Student: The target is an ArnR1-like winged helix-turn-helix domain-containing protein from Candidatus Marsarchaeota, and the binder is a nanobody.

Target sequence: MEGKLKVTKERYRSRVSIIVDVLKAVESEDNEDQRLTHIMSKANLPYNRFSSILSDLVSKGLIAEKGSGEKKSYALTPKGKKYVQEYEKFKKLSEAFGLNI

Starting nanobody: QVQLQESGGGLVQAGGSLRLSCAASERIDSFYAMGWFRQGPGKEREFAAAINLKGGRTYYADSVKGRFTISRDNDKNTVYLQMNSLKPDDTAVYYCAATSWTTQSSEVFAGFIEYWGQGTQVTVSS

In silico complex, binder last:
């Protein structure tokens, strides 16, 4: 019973939705303020989970990096932008059929 | 902002050589990668060659391996493409490309070109 009681329907997100939230958080930082902390906060994820997802998305070419250390910036690649666009199309289609995704 | 200026294009007979230059308006060692794309008549722009400016590793399309050599001169903020054994199929507009962005993927540009030059025409006659 313990460990699962704190999960509510409003806080639950599918893995795909979480990935898209990270991508959107990166995309919304279109100026010099693209620090990891701001992206993490916008994605609403704890550090360890966020850092794992970010690393994976960088390795798969959906997110690009620039700089080093504390001055590292992040941006969506064209592949990452396409992923978000296709997800949004699918979400709208699902909602038109009354499916919540 | 960042400007890339190509030079060295022209008309050459098959089997000949040309050297293209791409001068950047900023220090090239601030970029992650620079390289060359080309667009032949009626074709899409395609990758030709690139150099990773942090480690110096070079990358070539299969169609140019062994004939083209990419190099750099950091002091002149310039990247070069030495093109030997030119073929009529090498006829294209050659574009310099640069990016400061990287991924951990195996693709040197990861499909993300930040800056483009204006292009220089290379015509190889038979």
């Amino acid at each position: 019973m313990e460990g699962k009681l704190k999960v509510t329907k409003e806080r639950y997100r599918s893995r795909v939705s979480i990935i898209v939230d990270v991508l959107k958080a990166v995309e919304s930082e279109d100026n010099e303020d693209q620090r990891l902390t701001h992206i993490m906060s916008k994605a609403n994820l704890p550090y360890n989970r966020f850092s794992s997802i970010l690393s994976d998305l960088v390795s798969k070419g959906l997110i690009a990096e620039k700089g080093s250390g504390e001055k590292k910036s992040y941006a969506l690649t064209p592949k990452g932008k396409k992923y978000v666009q296709e997800y949004e199309k699918f979400k709208k289609l699902s909602e038109a059929f009354g499916l919540n995704i | 902002q960042v400007q890339l200026q190509e030079s060295g294009g022209g008309l050459v007979q098959a089997g000949g050589s040309l050297r293209l230059s791409c001068a950047a308006s900023e220090r090239i060692d601030s970029f992650y990668a620079m390289g060359w794309f080309r667009q032949g008549p009626g074709k899409e722009r395609e990758f030709a060659a690139a150099i990773n400016l942090k480690g110096g590793r070079t990358y070539y399309a299969d169609s140019v391996k062994g004939r083209f050599t990419i190099s750099r001169d950091n002091d002149k903020n310039t990247v070069y493409l030495q093109m030997n054994s030119l073929k009529p199929d090498d006829t294209a507009v050659y574009y310099c490309a640069a990016t400061s962005w990287t991924t951990q993927s195996s693709e040197v540009f990861a499909g993300f070109i930040e800056y483009w030059g204006q292009g220089t025409q290379v015509t190889v006659s038979s």

With residues numbered sequentially along each chain, where is the site?

Tutor: It spans target helix residues Val58, Ser59 and Pro78, strand residues Ala64 to Lys66 and Ser73 to Ala75, and nearby loops. The nanobody approaches with its CDR3 loop. None of these binders has been made or assayed, so structures and outcomes alike are computed.

Student: In the first round, would W101R hurt how this binder sticks to the target?

Tutor: Yes, it's predicted to hurt. The binder's Trp101 lies across target Ala64, Glu65, Lys66, Ser73, Tyr74 and Ala75. With arginine, no reliable binding pose emerges, probably because a flexible, charged chain cannot replace that broad ring.

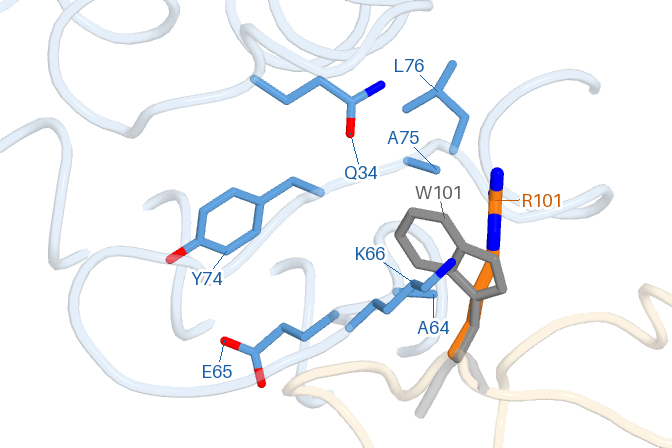
W101R overlaid on the earlier pose near target Glu65, Lys66 and Tyr74, with the old side chain gray, the new one orange and target residues blue. These views use one predicted model apiece and draw its polar contacts as dashes; some don't hold up in repeat predictions, and the text doesn't count them.

Student: If the baseline, our best design so far, acquires S100R+Q104V, which way does binding move?

Tutor: Probably nowhere. Arg100 rests against target Lys66, as serine does. Gln104 touches target Val58 and Ser59, with a backbone hydrogen bond to Val58, whereas valine only grazes them. New contacts from binder Thr102 and Val108 may compensate. We keep neither substitution.

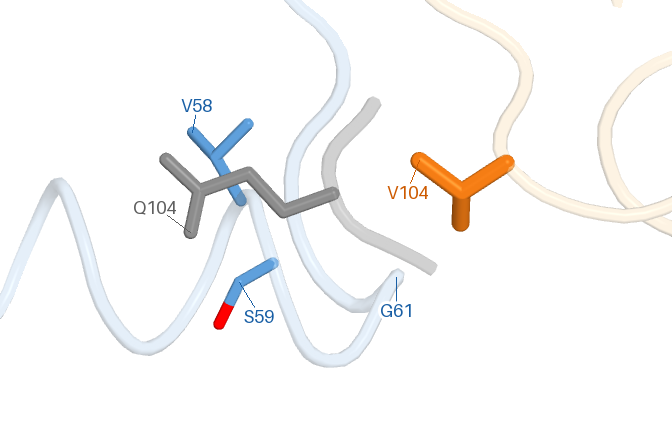
Q104V beside target Val58, Ser59 and Gly61, with the old binder overlaid on the new pose.

Student: True or false: F112L would outperform the baseline.

Tutor: False, they are predicted to tie. Binder Phe112 touches target Pro78, while leucine touches Thr77 instead. One sizeable hydrophobic side chain apparently serves as well as the other here, and phenylalanine stays.

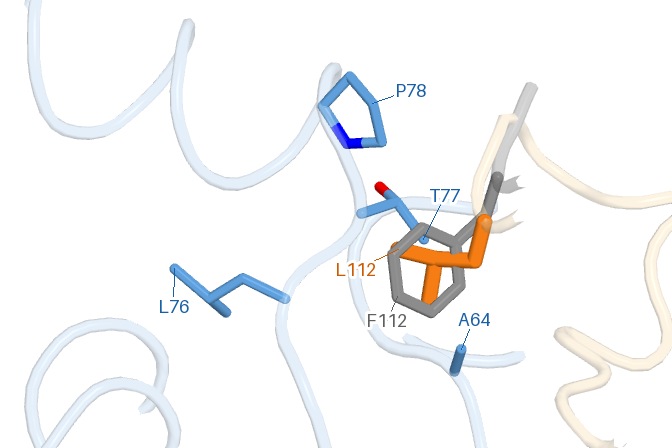
F112L near target Ala64, Thr77 and Pro78.

Student: Summarise the binding consequence of W101K.

Tutor: Reduced binding is predicted. Tryptophan's contacts across the target strands give way to an uncertain pose. Like arginine, lysine lacks the large aromatic face and brings positive charge near target Lys66.

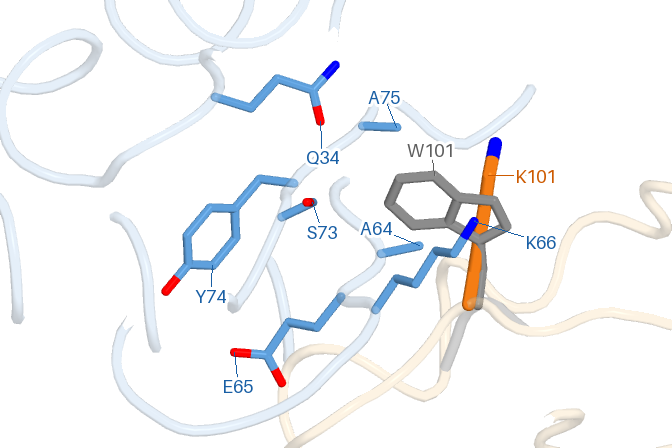
W101K overlaid on the earlier pose near target Glu65, Lys66 and Tyr74.

Student: Is S105R a favourable change?

Tutor: It's predicted to be neutral. Binder Ser105 only brushes target Val58 and Ser59. Arginine reaches Gly61 but nears the similarly charged Lys79, and binder Phe112 loses Pro78. These effects may cancel, and the baseline stands.

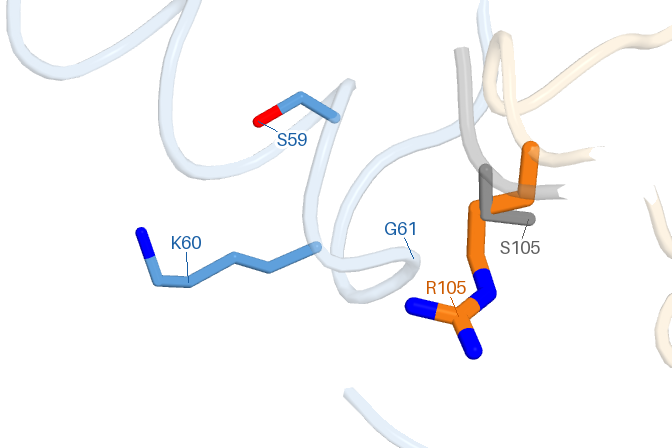
S105R near target Ser59, Lys60 and Gly61.

Student: Would T103P make binding worse or better?

Tutor: Worse, by prediction. Binder Thr103 sits against target Val58, Gly61 and Ala64, but the proline variant finds no convincing pose. Proline restricts the backbone and removes its amide hydrogen, which may disturb the hydrogen-bonded neighbours on either side.

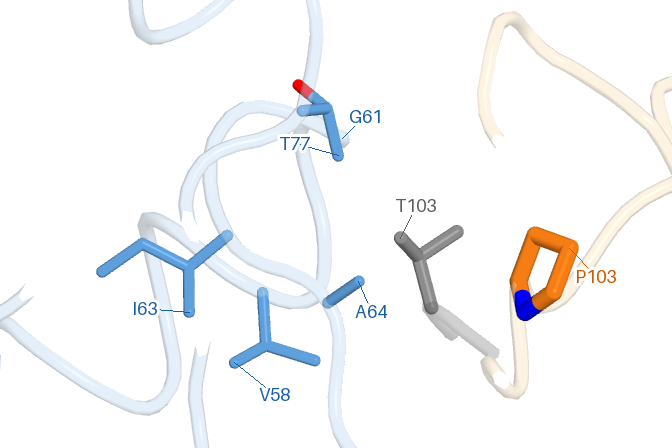
T103P overlaid on the earlier pose near target Val58, Gly61 and Ala64.

Student: Would T102I+Q104N hurt binding?

Tutor: Yes, it's expected to. Binder Thr102 and Gln104 make backbone hydrogen bonds to target Glu65 and Val58 respectively, and the variant has no dependable pose. Losing threonine's hydroxyl or shortening glutamine could be responsible, but this round cannot separate them.

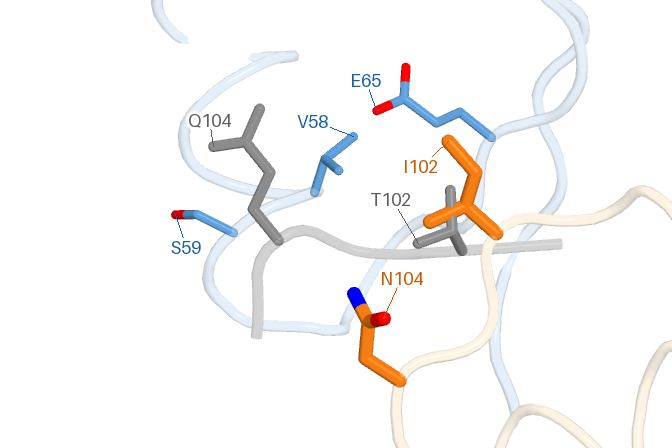
T102I+Q104N near target Val58, Ser59 and Glu65.

Student: If the baseline acquires V108D, where does binding go?

Tutor: Upward, most likely. Binder Val108 has no lasting contact, whereas aspartate settles against target Thr77. Binder Thr102 gains a hydrogen bond to Glu65's backbone, while Thr103 and Gln104 lose some packing. A polar side chain may suit Thr77 and help reseat the loop. V108D joins the baseline.

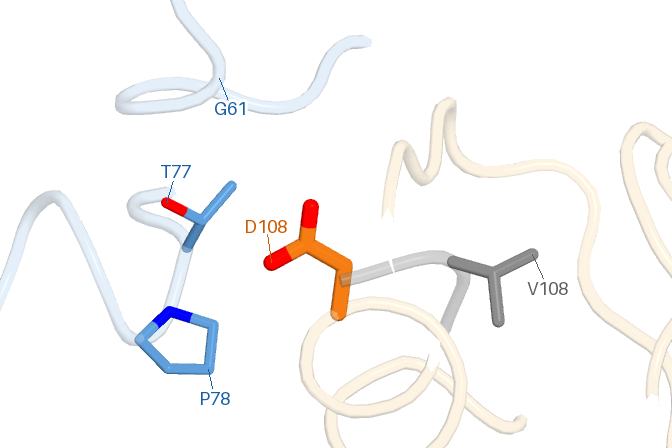
V108D near target Gly61, Thr77 and Pro78, with the old binder overlaid on the new pose.

Student: True or false: G55S+S100R would beat this baseline.

Tutor: False, the prediction is a tie. Binder position 55, in CDR2, makes no stable contact with either residue, and position 100 still leans on target Lys66. The interface changes little, and neither substitution is retained.

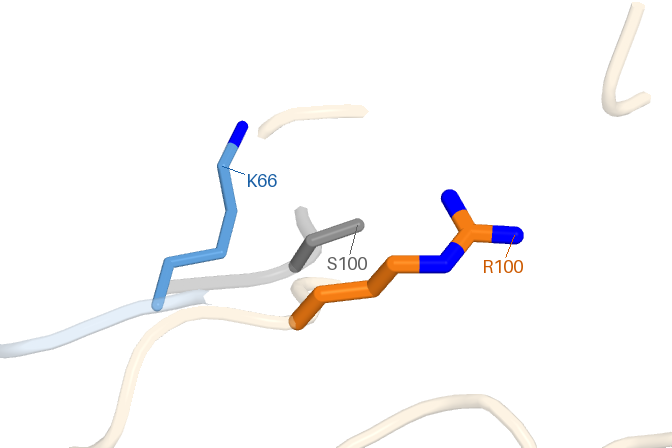
S100R beside target Lys66.

Student: What is the consequence of S100R+I113V?

Tutor: Enhanced binding is predicted, though the contacts don't explain it. Arg100 keeps serine's contact with target Lys66, and neither isoleucine nor valine at binder position 113 steadily touches the target. S100R has only tied in other pairings, but I113V is untested alone, so neither gets sole credit. Both enter the baseline.

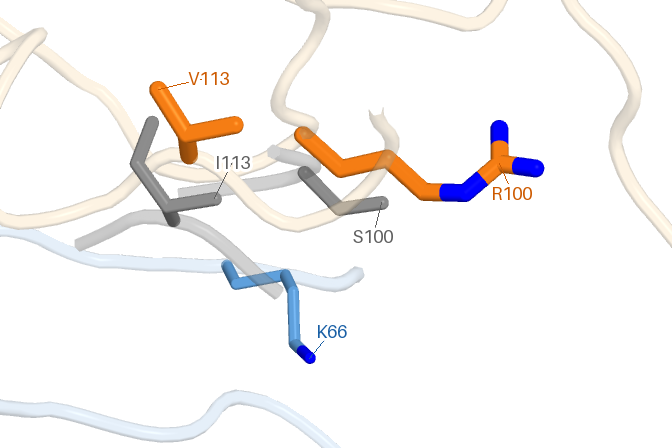
S100R+I113V shown with target Lys66.

Student: Is W101I+F112M favourable?

Tutor: No, it's predicted to be strongly unfavourable. In this baseline, binder Phe112 lies on target Ala64, Ala75 and Thr77, adjoining the patch under Trp101. Replacing both rings leaves no credible pose. Hydrophobicity alone seems insufficient, although the loss cannot be divided between the substitutions.

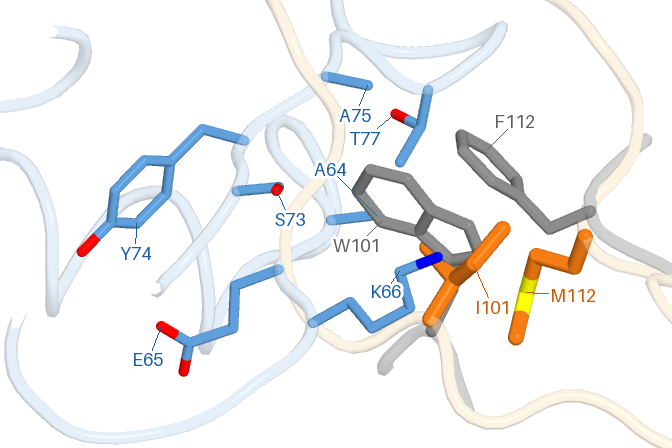
W101I+F112M overlaid on the earlier pose near target Ala64, Lys66, Ala75 and Thr77.

Student: Would E107D make the binder worse or better?

Tutor: Neither, by prediction. Both acids at binder position 107 merely skim target Pro78, so shortening the side chain while keeping its charge plausibly matters little. Glutamate stays.

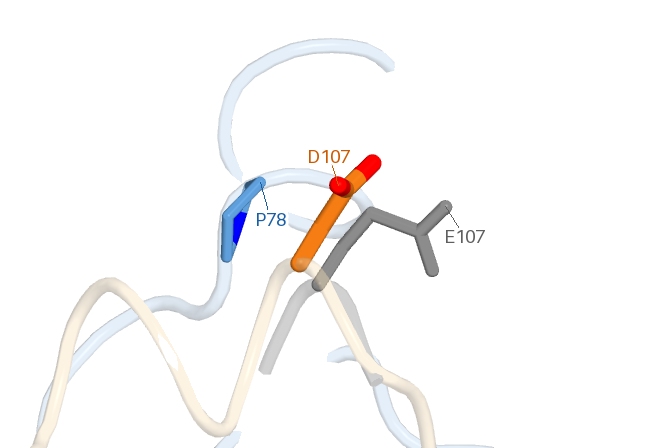
E107D beside target Pro78.

Student: Would G111A hurt binding?

Tutor: No, it's predicted to help a great deal. Binder Gly111 has no persistent contact, while alanine nestles against target Pro78. Its methyl group suits proline's nonpolar ring, and replacing glycine may also steady the loop. G111A is carried forward.

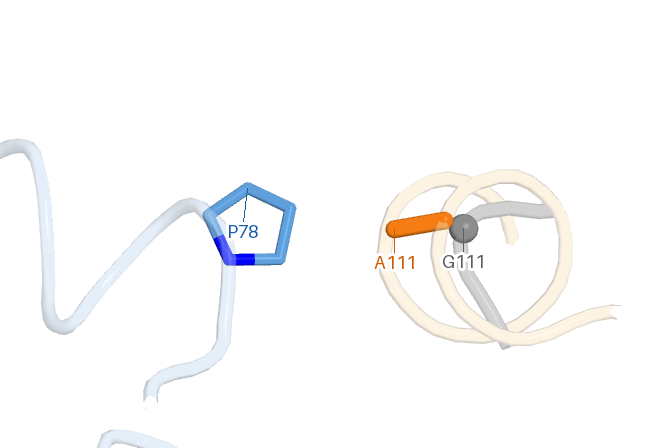
G111A beside target Pro78.

Student: With D108Q+F112V, which way does binding move?

Tutor: Sharply downward, most likely. Gln108 still meets target Thr77, but Val112 loses phenylalanine's hold on Ala64, Ala75 and Thr77. Extra contacts from binder Thr102 and Gln104 don't make up the difference. Valine may be too short, though losing aspartate's charge could also contribute.

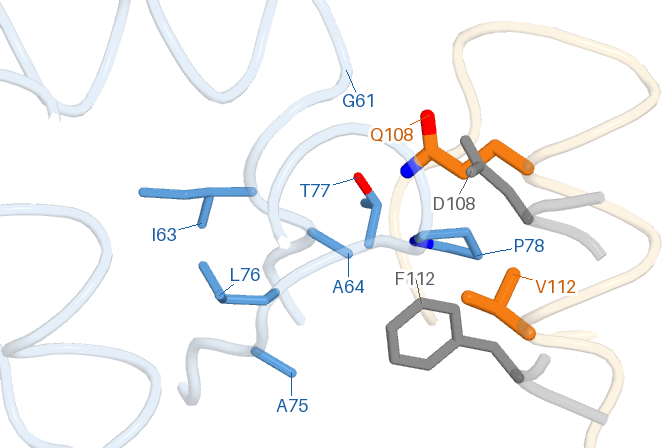
D108Q+F112V near target Ala64, Ala75, Thr77 and Pro78.

Student: True or false: D108L+E114N would outperform the baseline.

Tutor: False, it's predicted to fall far short. Binder Asp108 rests on target Thr77, and Glu114 forms a salt bridge with Lys66. With both acids gone, the pose becomes unreliable. Neutral asparagine cannot make that bridge, but either substitution might drive the loss.

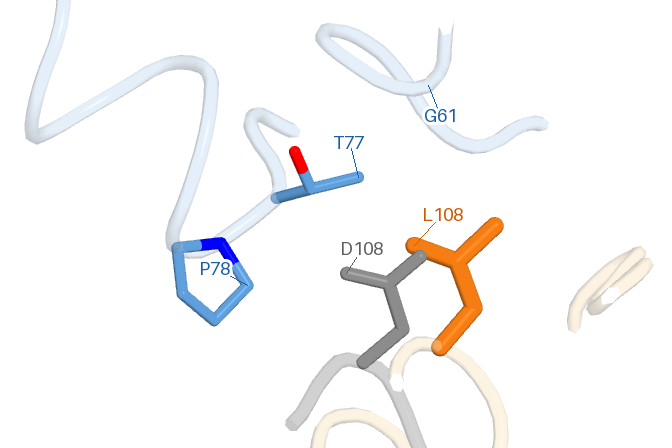
D108L near target Gly61, Thr77 and Pro78.

Student: What is the consequence of R100I?

Tutor: Greatly reduced binding is predicted. Isoleucine still touches target Lys66, so contacts alone don't account for it. Since both serine and arginine are accommodated, a branched, nonpolar side chain may fit poorly beside that lysine or distort the loop. Arginine stays.

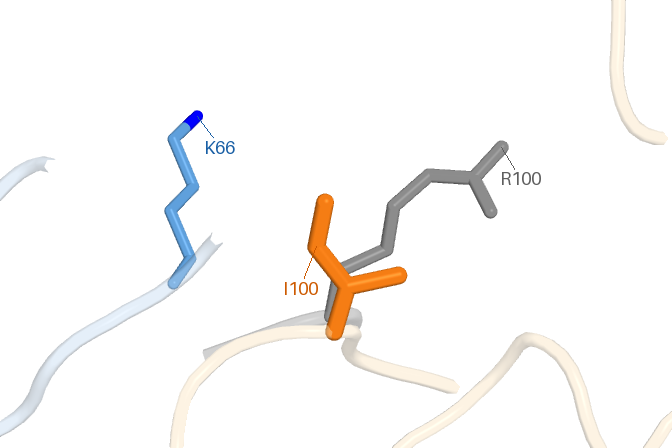
R100I beside target Lys66.

Student: Which design comes out best overall?

Tutor: The one carrying S100R+V108D+G111A+I113V, which has a confidently modelled interface and is predicted to bind far better than the start.

Final nanobody: QVQLQESGGGLVQAGGSLRLSCAASERIDSFYAMGWFRQGPGKEREFAAAINLKGGRTYYADSVKGRFTISRDNDKNTVYLQMNSLKPDDTAVYYCAATRWTTQSSEDFAAFVEYWGQGTQVTVSS

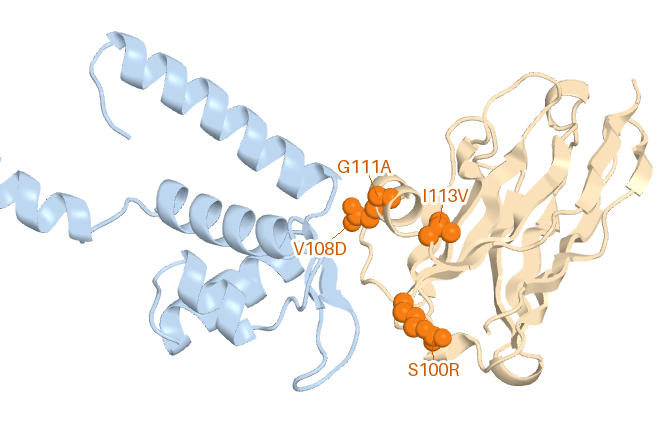
The final complex, with the target pale blue, the binder pale orange and side chains that differ from the start as orange spheres.

Student: So what does this target want from a binder?

Tutor: The predictions favour a CDR3 with tryptophan at 101 covering the target strands, and Thr102 and Gln104 hydrogen bonding to the backbones of target Glu65 and Val58. Around target Lys66, they favour a polar residue at binder position 100, here arginine alongside Val113, and glutamate at 114 for the salt bridge. They also favour aspartate at 108 against target Thr77, alanine at 111 against Pro78, and a large hydrophobic residue at 112 over Ala64 and Ala75.

They argue against positive side chains at binder position 101, proline at 103 and isoleucine at 100. Paired substitutions also caution against replacing both aromatic rings, changing Thr102 and Gln104 together, or removing the acid at 108 while shrinking 112 or neutralising 114.